The target is a PAS and helix-turn-helix domain-containing protein from Burkholderiales, possibly just one domain of it.

Target sequence: MCISVDRVIQCANEALASMFGYACPALDGQSFQVLYPTVAEFLRTGERIVPIMSAKGRYSDERIMRRANGELFWCHVSGRALDPQQALGAGVWTFEDVSEKRPVTAELTPREREIAALLVEGKTSKMIARETDLSPRTVEMYRAKLMRKFSASTSTELVHKLMGVTR

Starting nanobody, numbered sequentially along the chain: EVQLVESGGGLVQPGGSLRLSCTTSTSLRLASRAGWYRQAPGKQRELVASINWAGSTNYADSMKGRFTISRDNARNTVFLEMNNLTTEDTAVYYCNALIAPNFERVQDYWGQGTQVTVSS

Here is the predicted structure of the unmutated complex.
Amino acid sequence: MCISVDRVIQCANEALASMFGYACPALDGQSFQVLYPTVAEFLRTGERIVPIMSAKGRYSDERIMRRANGELFWCHVSGRALDPQQALGAGVWTFEDVSEKRPVTAELTPREREIAALLVEGKTSKMIARETDLSPRTVEMYRAKLMRKFSASTSTELVHKLMGVTR
Amino acid sequence: EVQLVESGGGLVQPGGSLRLSCTTSTSLRLASRAGWYRQAPGKQRELVASINWAGSTNYADSMKGRFTISRDNARNTVFLEMNNLTTEDTAVYYCNALIAPNFERVQDYWGQGTQVTVSS
């Protein structure tokens, strides 16, 4: 786990550093940006976090993240505001490596990774479109691309494959 | 290299208003935090206002209600609206941003400063 201010890691424990392939204390003073596959994903994920953290003081999802060596992996991420009056300032973040249950088996683009993560959360194409600022038609295009990449005939089958149930 | 360029300073009468602008050479969306500091002659540099990546603002107590910080990510610009200025507001105003460009280490960047002079 780590403590952050303004998306900058203030102090990370050895478990977090080791999970992402960093020597402790190498993550201290680093932006959360270094844990994401791309800068665009880092920025867009932040935009999705803001309204939820503002409303509830906590946030949780699963997404594809990046280790120091460039390896991509599924990670469960949870965050809580340290000050309920300043929900978007300082936070505590925990990370769980779920790669053994859910390996990254296909090469996905940045948008495909984001759509895949939202599908795993059980969101509809309409909800995904709103959260990503994409048209519903564009979301359906990415869904179709994912179905092809995972050899899935239905949306239900796609979600099962994304979650690692059928490999 | 990240560069910050301030503008909007100048001479103003007490009770007057100014708007300071700070334009960044890189995407402002990459800034964890941006803000304004000031330094009057013979004094230490002090925080005026800051705004973080999510839009949350922080003001020094003496600036509350008189100054407003904002950011425009599309224009890569941070603004400071200064109202009801007094001679005590006379200082050089510096833009600051905490940025990690292109997966590089987070650093504070500073502008060269813009002079604000409040006199009757």

All structures and effects below come from a structural model and are likely, but have not been tested by experiment.

Round 1 pairs S56A in CDR2 with F103Y in CDR3. This form of the binder is predicted to grip the target far less tightly than the parent, which for now is the starting design. Binder S56 only grazes target L88, whereas F103 lies against target Q33, V34, T38, V39 and R66 and makes a backbone hydrogen bond to Q33. The variant has no reliable pose, so its contacts cannot be read. The more buried position is the natural suspect, but the pair does not separate the causes. Both mutations are dropped.

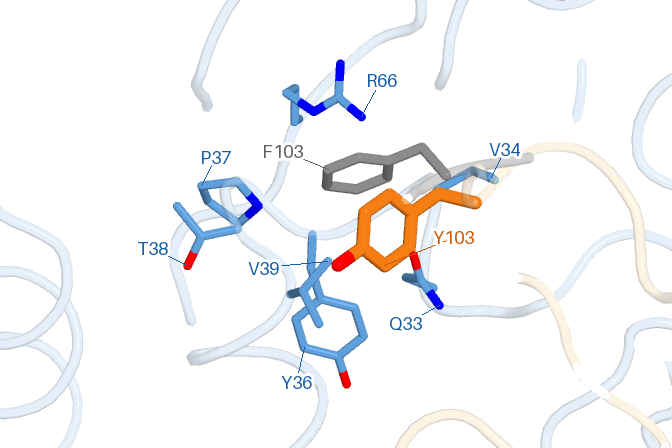
F103Y laid onto the parent's pose near target Q33, V34, V39 and R66, with the old side chain gray, the new one orange and target residues blue. The close-ups each come from a single predicted structure, whose polar contacts are dashed; the discussion ignores those that don't recur across predictions.

Round 2 makes L30K and S32P, both in CDR1. The variant's affinity is estimated to be far lower than the parent's. Binder L30 rests on target L43, and S32 sits against target D6 and hydrogen-bonds to its backbone. No dependable placement emerges for the variant. Lysine brings a charge to a hydrophobic contact, and proline removes a hydroxyl and constrains the loop, so either could be responsible. The parent stays.

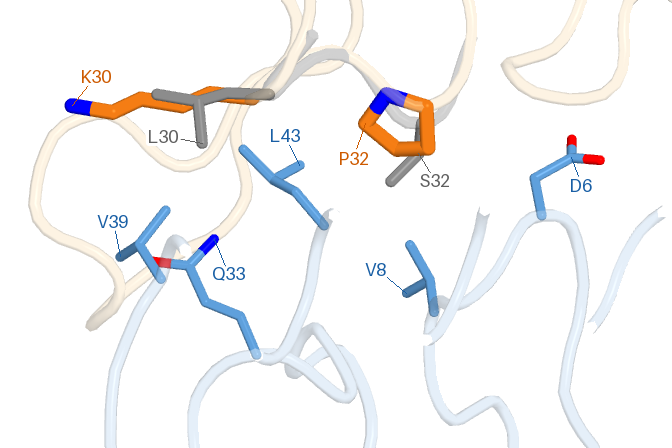
S32P and L30K laid onto the parent's pose, with target D6, V8, Q33, V39 and L43.

Round 3 tests F103Y alone. The binder's modelled hold on the target is much weaker, and again the complex is uncertain. This mutation is therefore enough to reproduce the loss in round 1, which leaves S56A unjudged. Tyrosine adds only a hydroxyl to the ring tip, and the spot bounded by target V34, V39 and R66 may lack the room or a partner for it. F103 is retained.

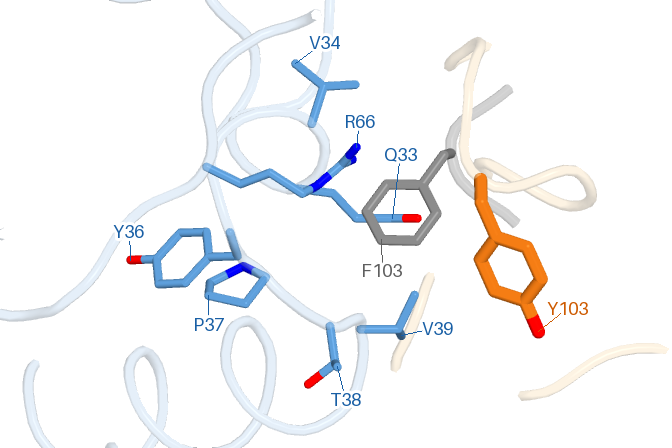
F103Y laid onto the parent's pose, with target Q33, V34, T38, V39 and R66.

Round 4 is R105S in CDR3, and the predicted call is far worse. In the parent, binder R105 hydrogen-bonds to the backbone of target D28, in a loop. The model cannot place the serine variant with confidence. Serine is probably too short to reach that backbone, and it also gives up a positive charge near an acidic residue. It is discarded.

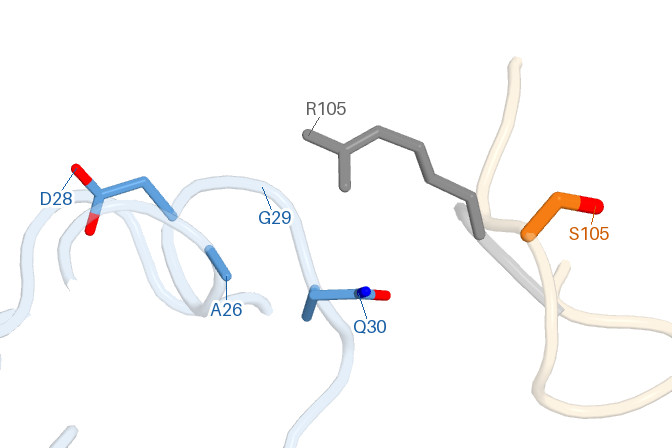
R105S laid onto the parent's pose beside target A26, D28, G29 and Q30.

Round 5 brings R29F to CDR1. Predicted binding is far worse than the parent's. Binder R29 does two jobs on a target helix, leaning on L43 and forming a salt bridge with E47. The variant yields no trustworthy pose. Phenylalanine could in principle cover the leucine, but it cannot pair with the glutamate, which suggests that the charge matters here. R29 stays.

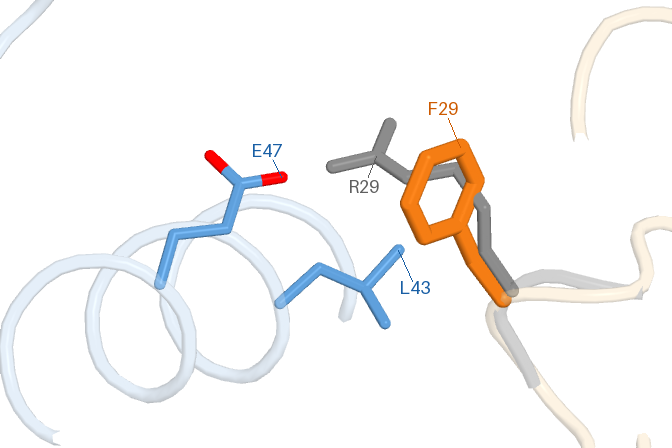
R29F laid onto the parent's pose, with target L43 and E47.

Round 6 tries R105Q. The glutamine form is expected to grip the target far less tightly. The parent's hydrogen bond from R105 to the target D28 backbone has no readable counterpart, since the pose is unresolved. Glutamine is longer than serine and can donate hydrogen bonds, yet it fares similarly. The likely requirement is arginine's full reach, its charge, or both, and the parent is unchanged.

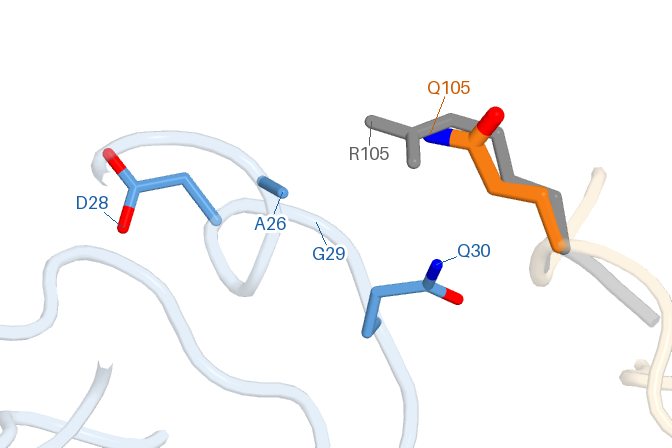
R105Q laid onto the parent's pose beside target A26, D28, G29 and Q30.

Round 7 makes N52D in CDR2. Affinity is estimated to fall far below the parent's. Binder N52 sits against target D6 and hydrogen-bonds both to it and to the backbone of target L88. The variant does not settle into a convincing complex. Aspartate has nearly the same shape but lacks the amide donor, and it would put a negative charge next to D6, a plausible source of repulsion. N52 is kept.

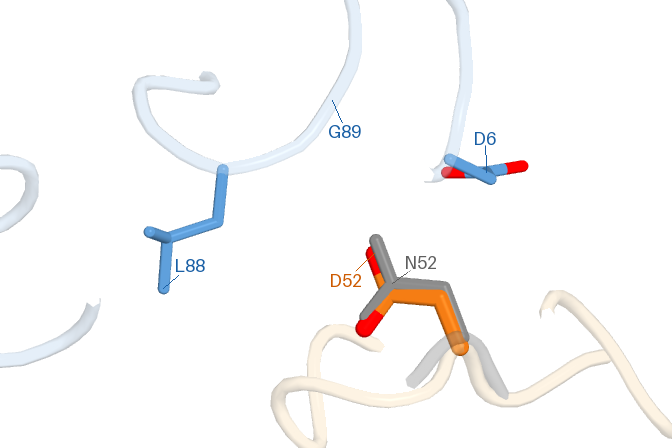
N52D laid onto the parent's pose, with target D6, L88 and G89.

Round 8 is P101L in CDR3. The computed hold on the target is much weaker. Binder P101 only brushes target Q33, and the variant has no reliable placement, so the contacts do not explain the loss. Proline may instead shape the loop that presents F103 and R105. The mutation is dropped.

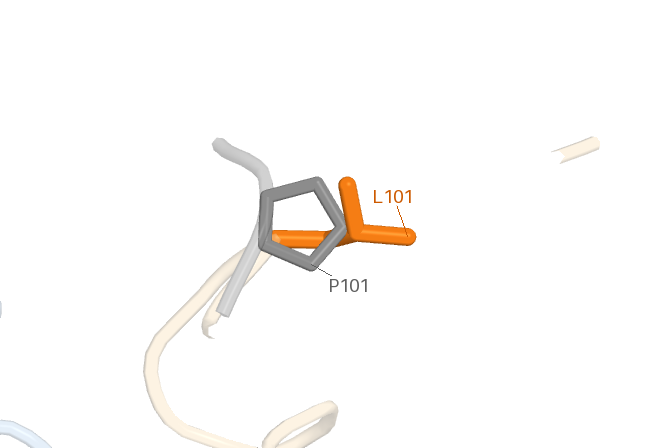
P101L laid onto the parent's pose, with no target residue close enough to be drawn.

Round 9 combines L30Y in CDR1 with V106L in CDR3. The model's call is far worse. Binder L30 touches target L43, while V106 nestles against target V8, Q30 and S31. Both replacements are larger and might crowd these contacts, but with an uncertain pose and no single mutants, neither can be singled out. The starting design remains the parent.

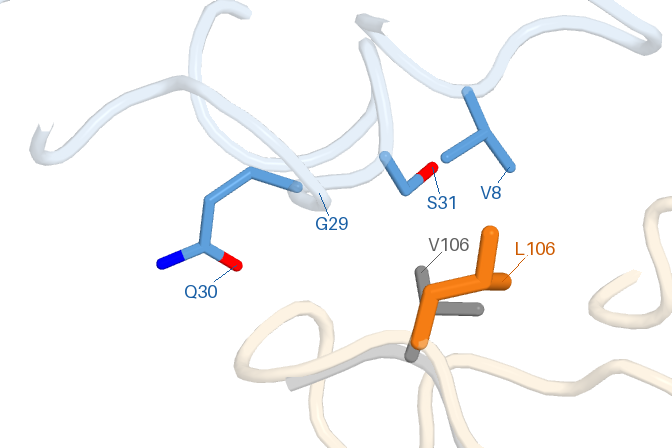
V106L laid onto the parent's pose, with target V8, G29, Q30 and S31.

Round 10 changes two CDR3 positions, A100S and E104K. Binding is predicted to be better than the parent's. Binder A100 makes a backbone hydrogen bond to target Q33, while S100 only skims S31 and Q33, and the backbone bond from binder F103 to Q33 also disappears. Position 104 makes just glancing contact with target Q30, as either glutamate or lysine. The contacts thus do not account for the gain. Reversing the charge could suit a surface carrying target D6 and D28, but neither mutation is isolated. Both are carried forward in the new parent.

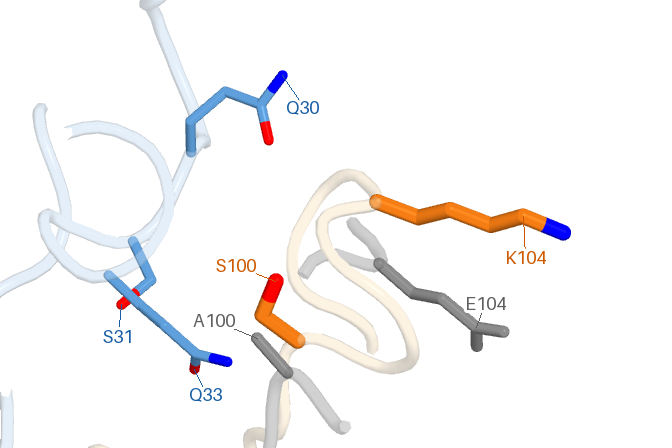
A100S and E104K with target Q30, S31 and Q33.

Round 11 makes F103E on that parent. This form is predicted to grip the target about as tightly. Binder F103, now lying against target Q33, V34 and R66, gives way to a glutamate that forms a salt bridge with R66. The ion pair seems to make up for the lost ring contacts, so an aromatic is not essential. Tyrosine's loss, though on an earlier parent, may then reflect its extra bulk more than its polarity. With no gain, F103 stays.

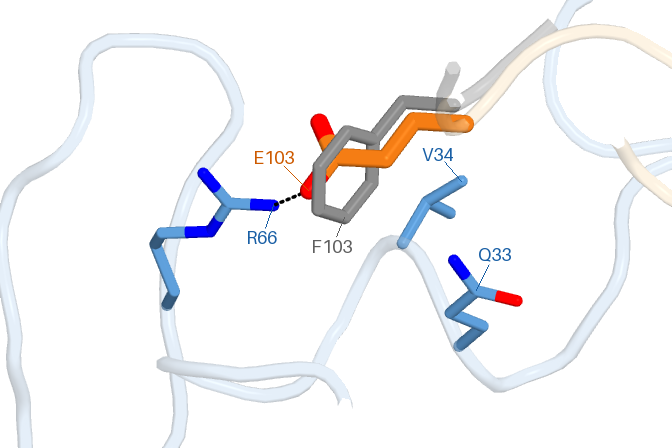
F103E with target Q33, V34 and R66.

Round 12 pairs A54V in CDR2 with R105H in CDR3. The estimated affinity is lower than the parent's. Binder V54 touches target L88 just as alanine does. H105 leaves the target D28 backbone and instead leans on and hydrogen-bonds to Q30. Elsewhere, binder R29 comes off target L43, R33 loses its salt bridge with target D6, and N52 loses its bond to the target L88 backbone. The result fits the earlier losses at position 105, although A54V may contribute. Neither is kept.

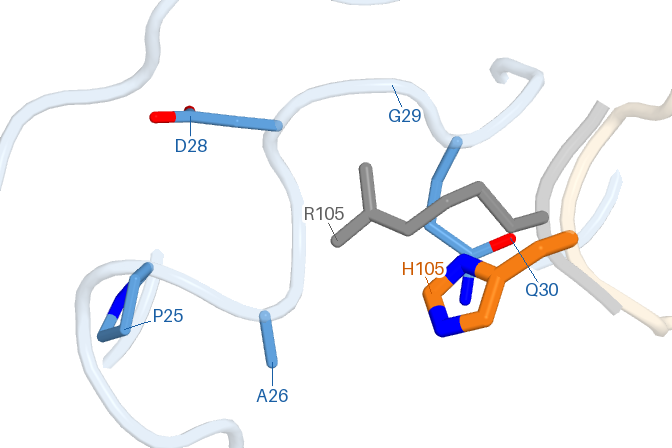
R105H with target A26, D28, G29 and Q30.

Round 13 is S56E in CDR2. The binder's predicted hold on the target is stronger. Where serine barely reaches target L88, E56 lies along Q86 and L88 and hydrogen-bonds to the backbone of A87, L88 and G89. A carboxylate suits a run of backbone NH groups, and glutamate appears long enough to reach them. Its neighbours engage too: binder W53 now contacts target L88, and the backbone of binder T57 bonds to target Q86, although F103 loses touch with target R66. S56E joins the parent.

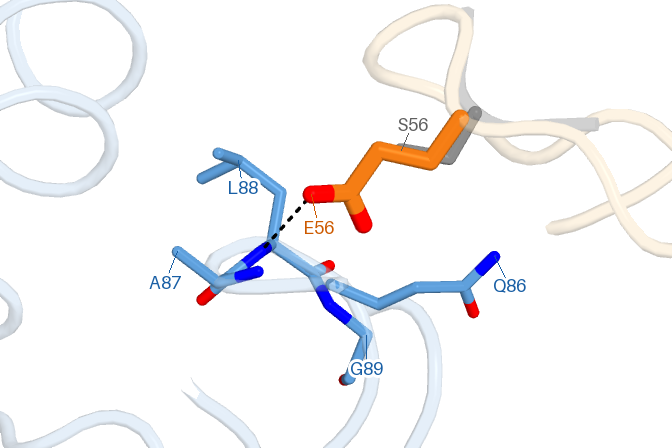
S56E with target Q86, A87, L88 and G89.

Round 14 reverses a CDR1 charge with R33E, and the computed call is far worse. In the parent, binder R33 forms a salt bridge with target D6. The variant docks differently, with E33 against target T38 and V39 and hydrogen-bonded to the backbone of V39 and A40. Those contacts belong to another pose and do not make up the loss. As with N52D, an acid facing D6 probably destabilizes the original arrangement. R33 is retained.

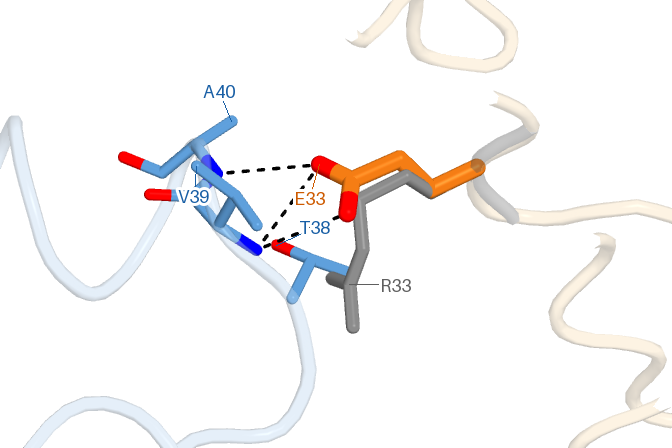
R33E with the old binder laid onto the new pose, beside target T38, V39 and A40.

Round 15 introduces L98R in CDR3. Modelled binding is better than the parent's. Binder L98 just grazes target V8, and R98 has no persistent target contact. Around target D6, binder R33 adds close contact to its salt bridge, while N52 fits less snugly and S32 loses its hydrogen bond to the backbone. These shifts do not clearly explain the gain, which might come from added positive charge or from better support of the loops. L98R is carried forward.

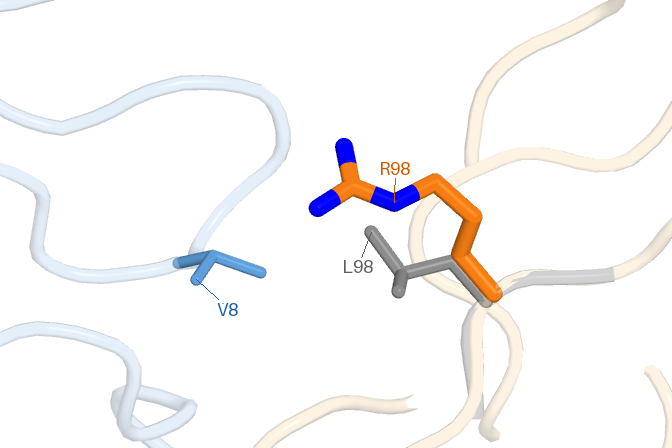
L98R with target V8.

Round 16 combines E56S in CDR2 with K104Q in CDR3. This form is expected to grip the target far less tightly. Binder S56 only brushes target Q86 and A87, giving up the glutamate's bonds to the backbone of A87, L88 and G89. Binder W53 also loses a hydrogen bond to the target L88 backbone, and T57 loses its bond to Q86. Q104 skims target Q30 much as lysine does. Round 13 points to position 56 as a cause, but losing the charge at 104 may add to it. The parent keeps E56 and K104.

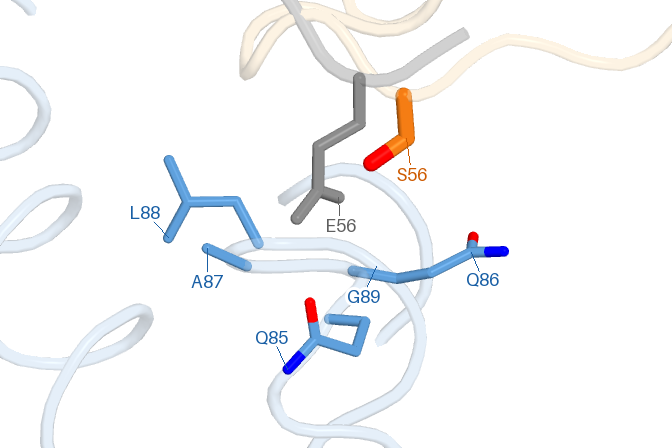
E56S with target Q86, A87, L88 and G89.

Round 17 makes N58E in CDR2. The variant's affinity is estimated to be close to the parent's. Neither asparagine nor glutamate at this binder position keeps a steady contact with the target. The benefit of E56 therefore seems to come from its placement more than from negative charge on CDR2 in general. The mutation is not kept.

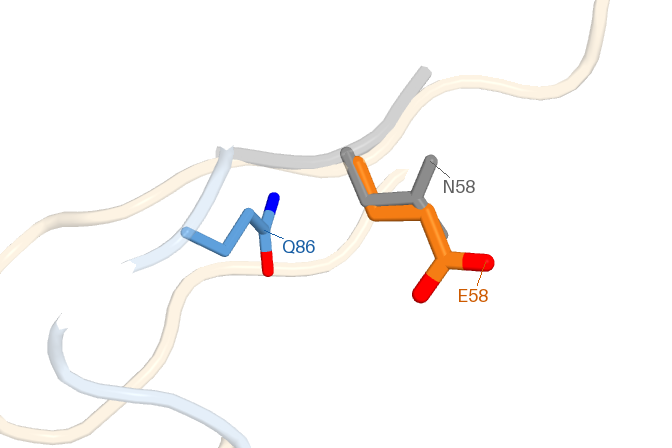
N58E with target Q86.

The best design overall is the round 15 variant, carrying S56E, L98R, A100S and E104K. It is predicted to bind far better than the starting design, and its modelled interface is confident.

Final sequence: EVQLVESGGGLVQPGGSLRLSCTTSTSLRLASRAGWYRQAPGKQRELVASINWAGETNYADSMKGRFTISRDNARNTVFLEMNNLTTEDTAVYYCNARISPNFKRVQDYWGQGTQVTVSS

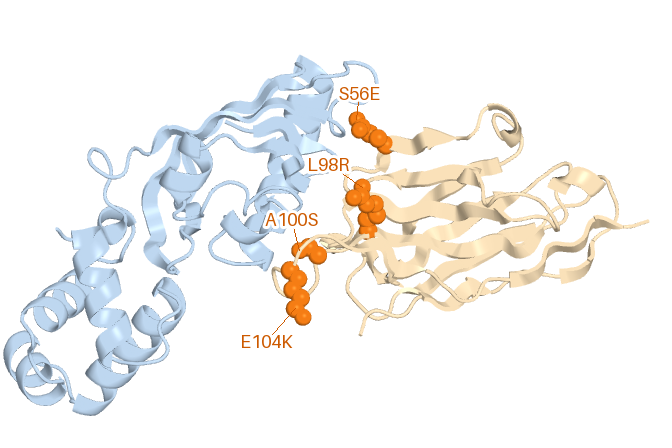
The whole final complex, with the target pale blue, the binder pale orange and side chains that differ from the start as orange spheres.

The predictions favor a binder that meets the target's acidic sites with positive charges and hydrogen-bond donors. That means binder R33 and N52 at target D6, R29 at E47, and the long R105 at the D28 backbone. The target's Q86 to G89 loop calls for the opposite chemistry, with the carboxylate of binder E56 accepting its backbone hydrogen bonds, supported by W53 and T57.

The final model also sets binder L30 on target L43, A54 on L88, V106 on V8 and S31, and W53 across D6, R7, G46, V50 and L88, though none of these is tested alone. Binder position 103 takes either phenylalanine against target Q33 and V34 or glutamate paired with R66. R98 and the S100 and K104 pair are favored for reasons the contacts leave open, and P101 is worth keeping, probably for loop shape. The predictions argue against acids facing target D6, an uncharged ring at binder position 29, tyrosine at 103, and shorter, neutral side chains at 105.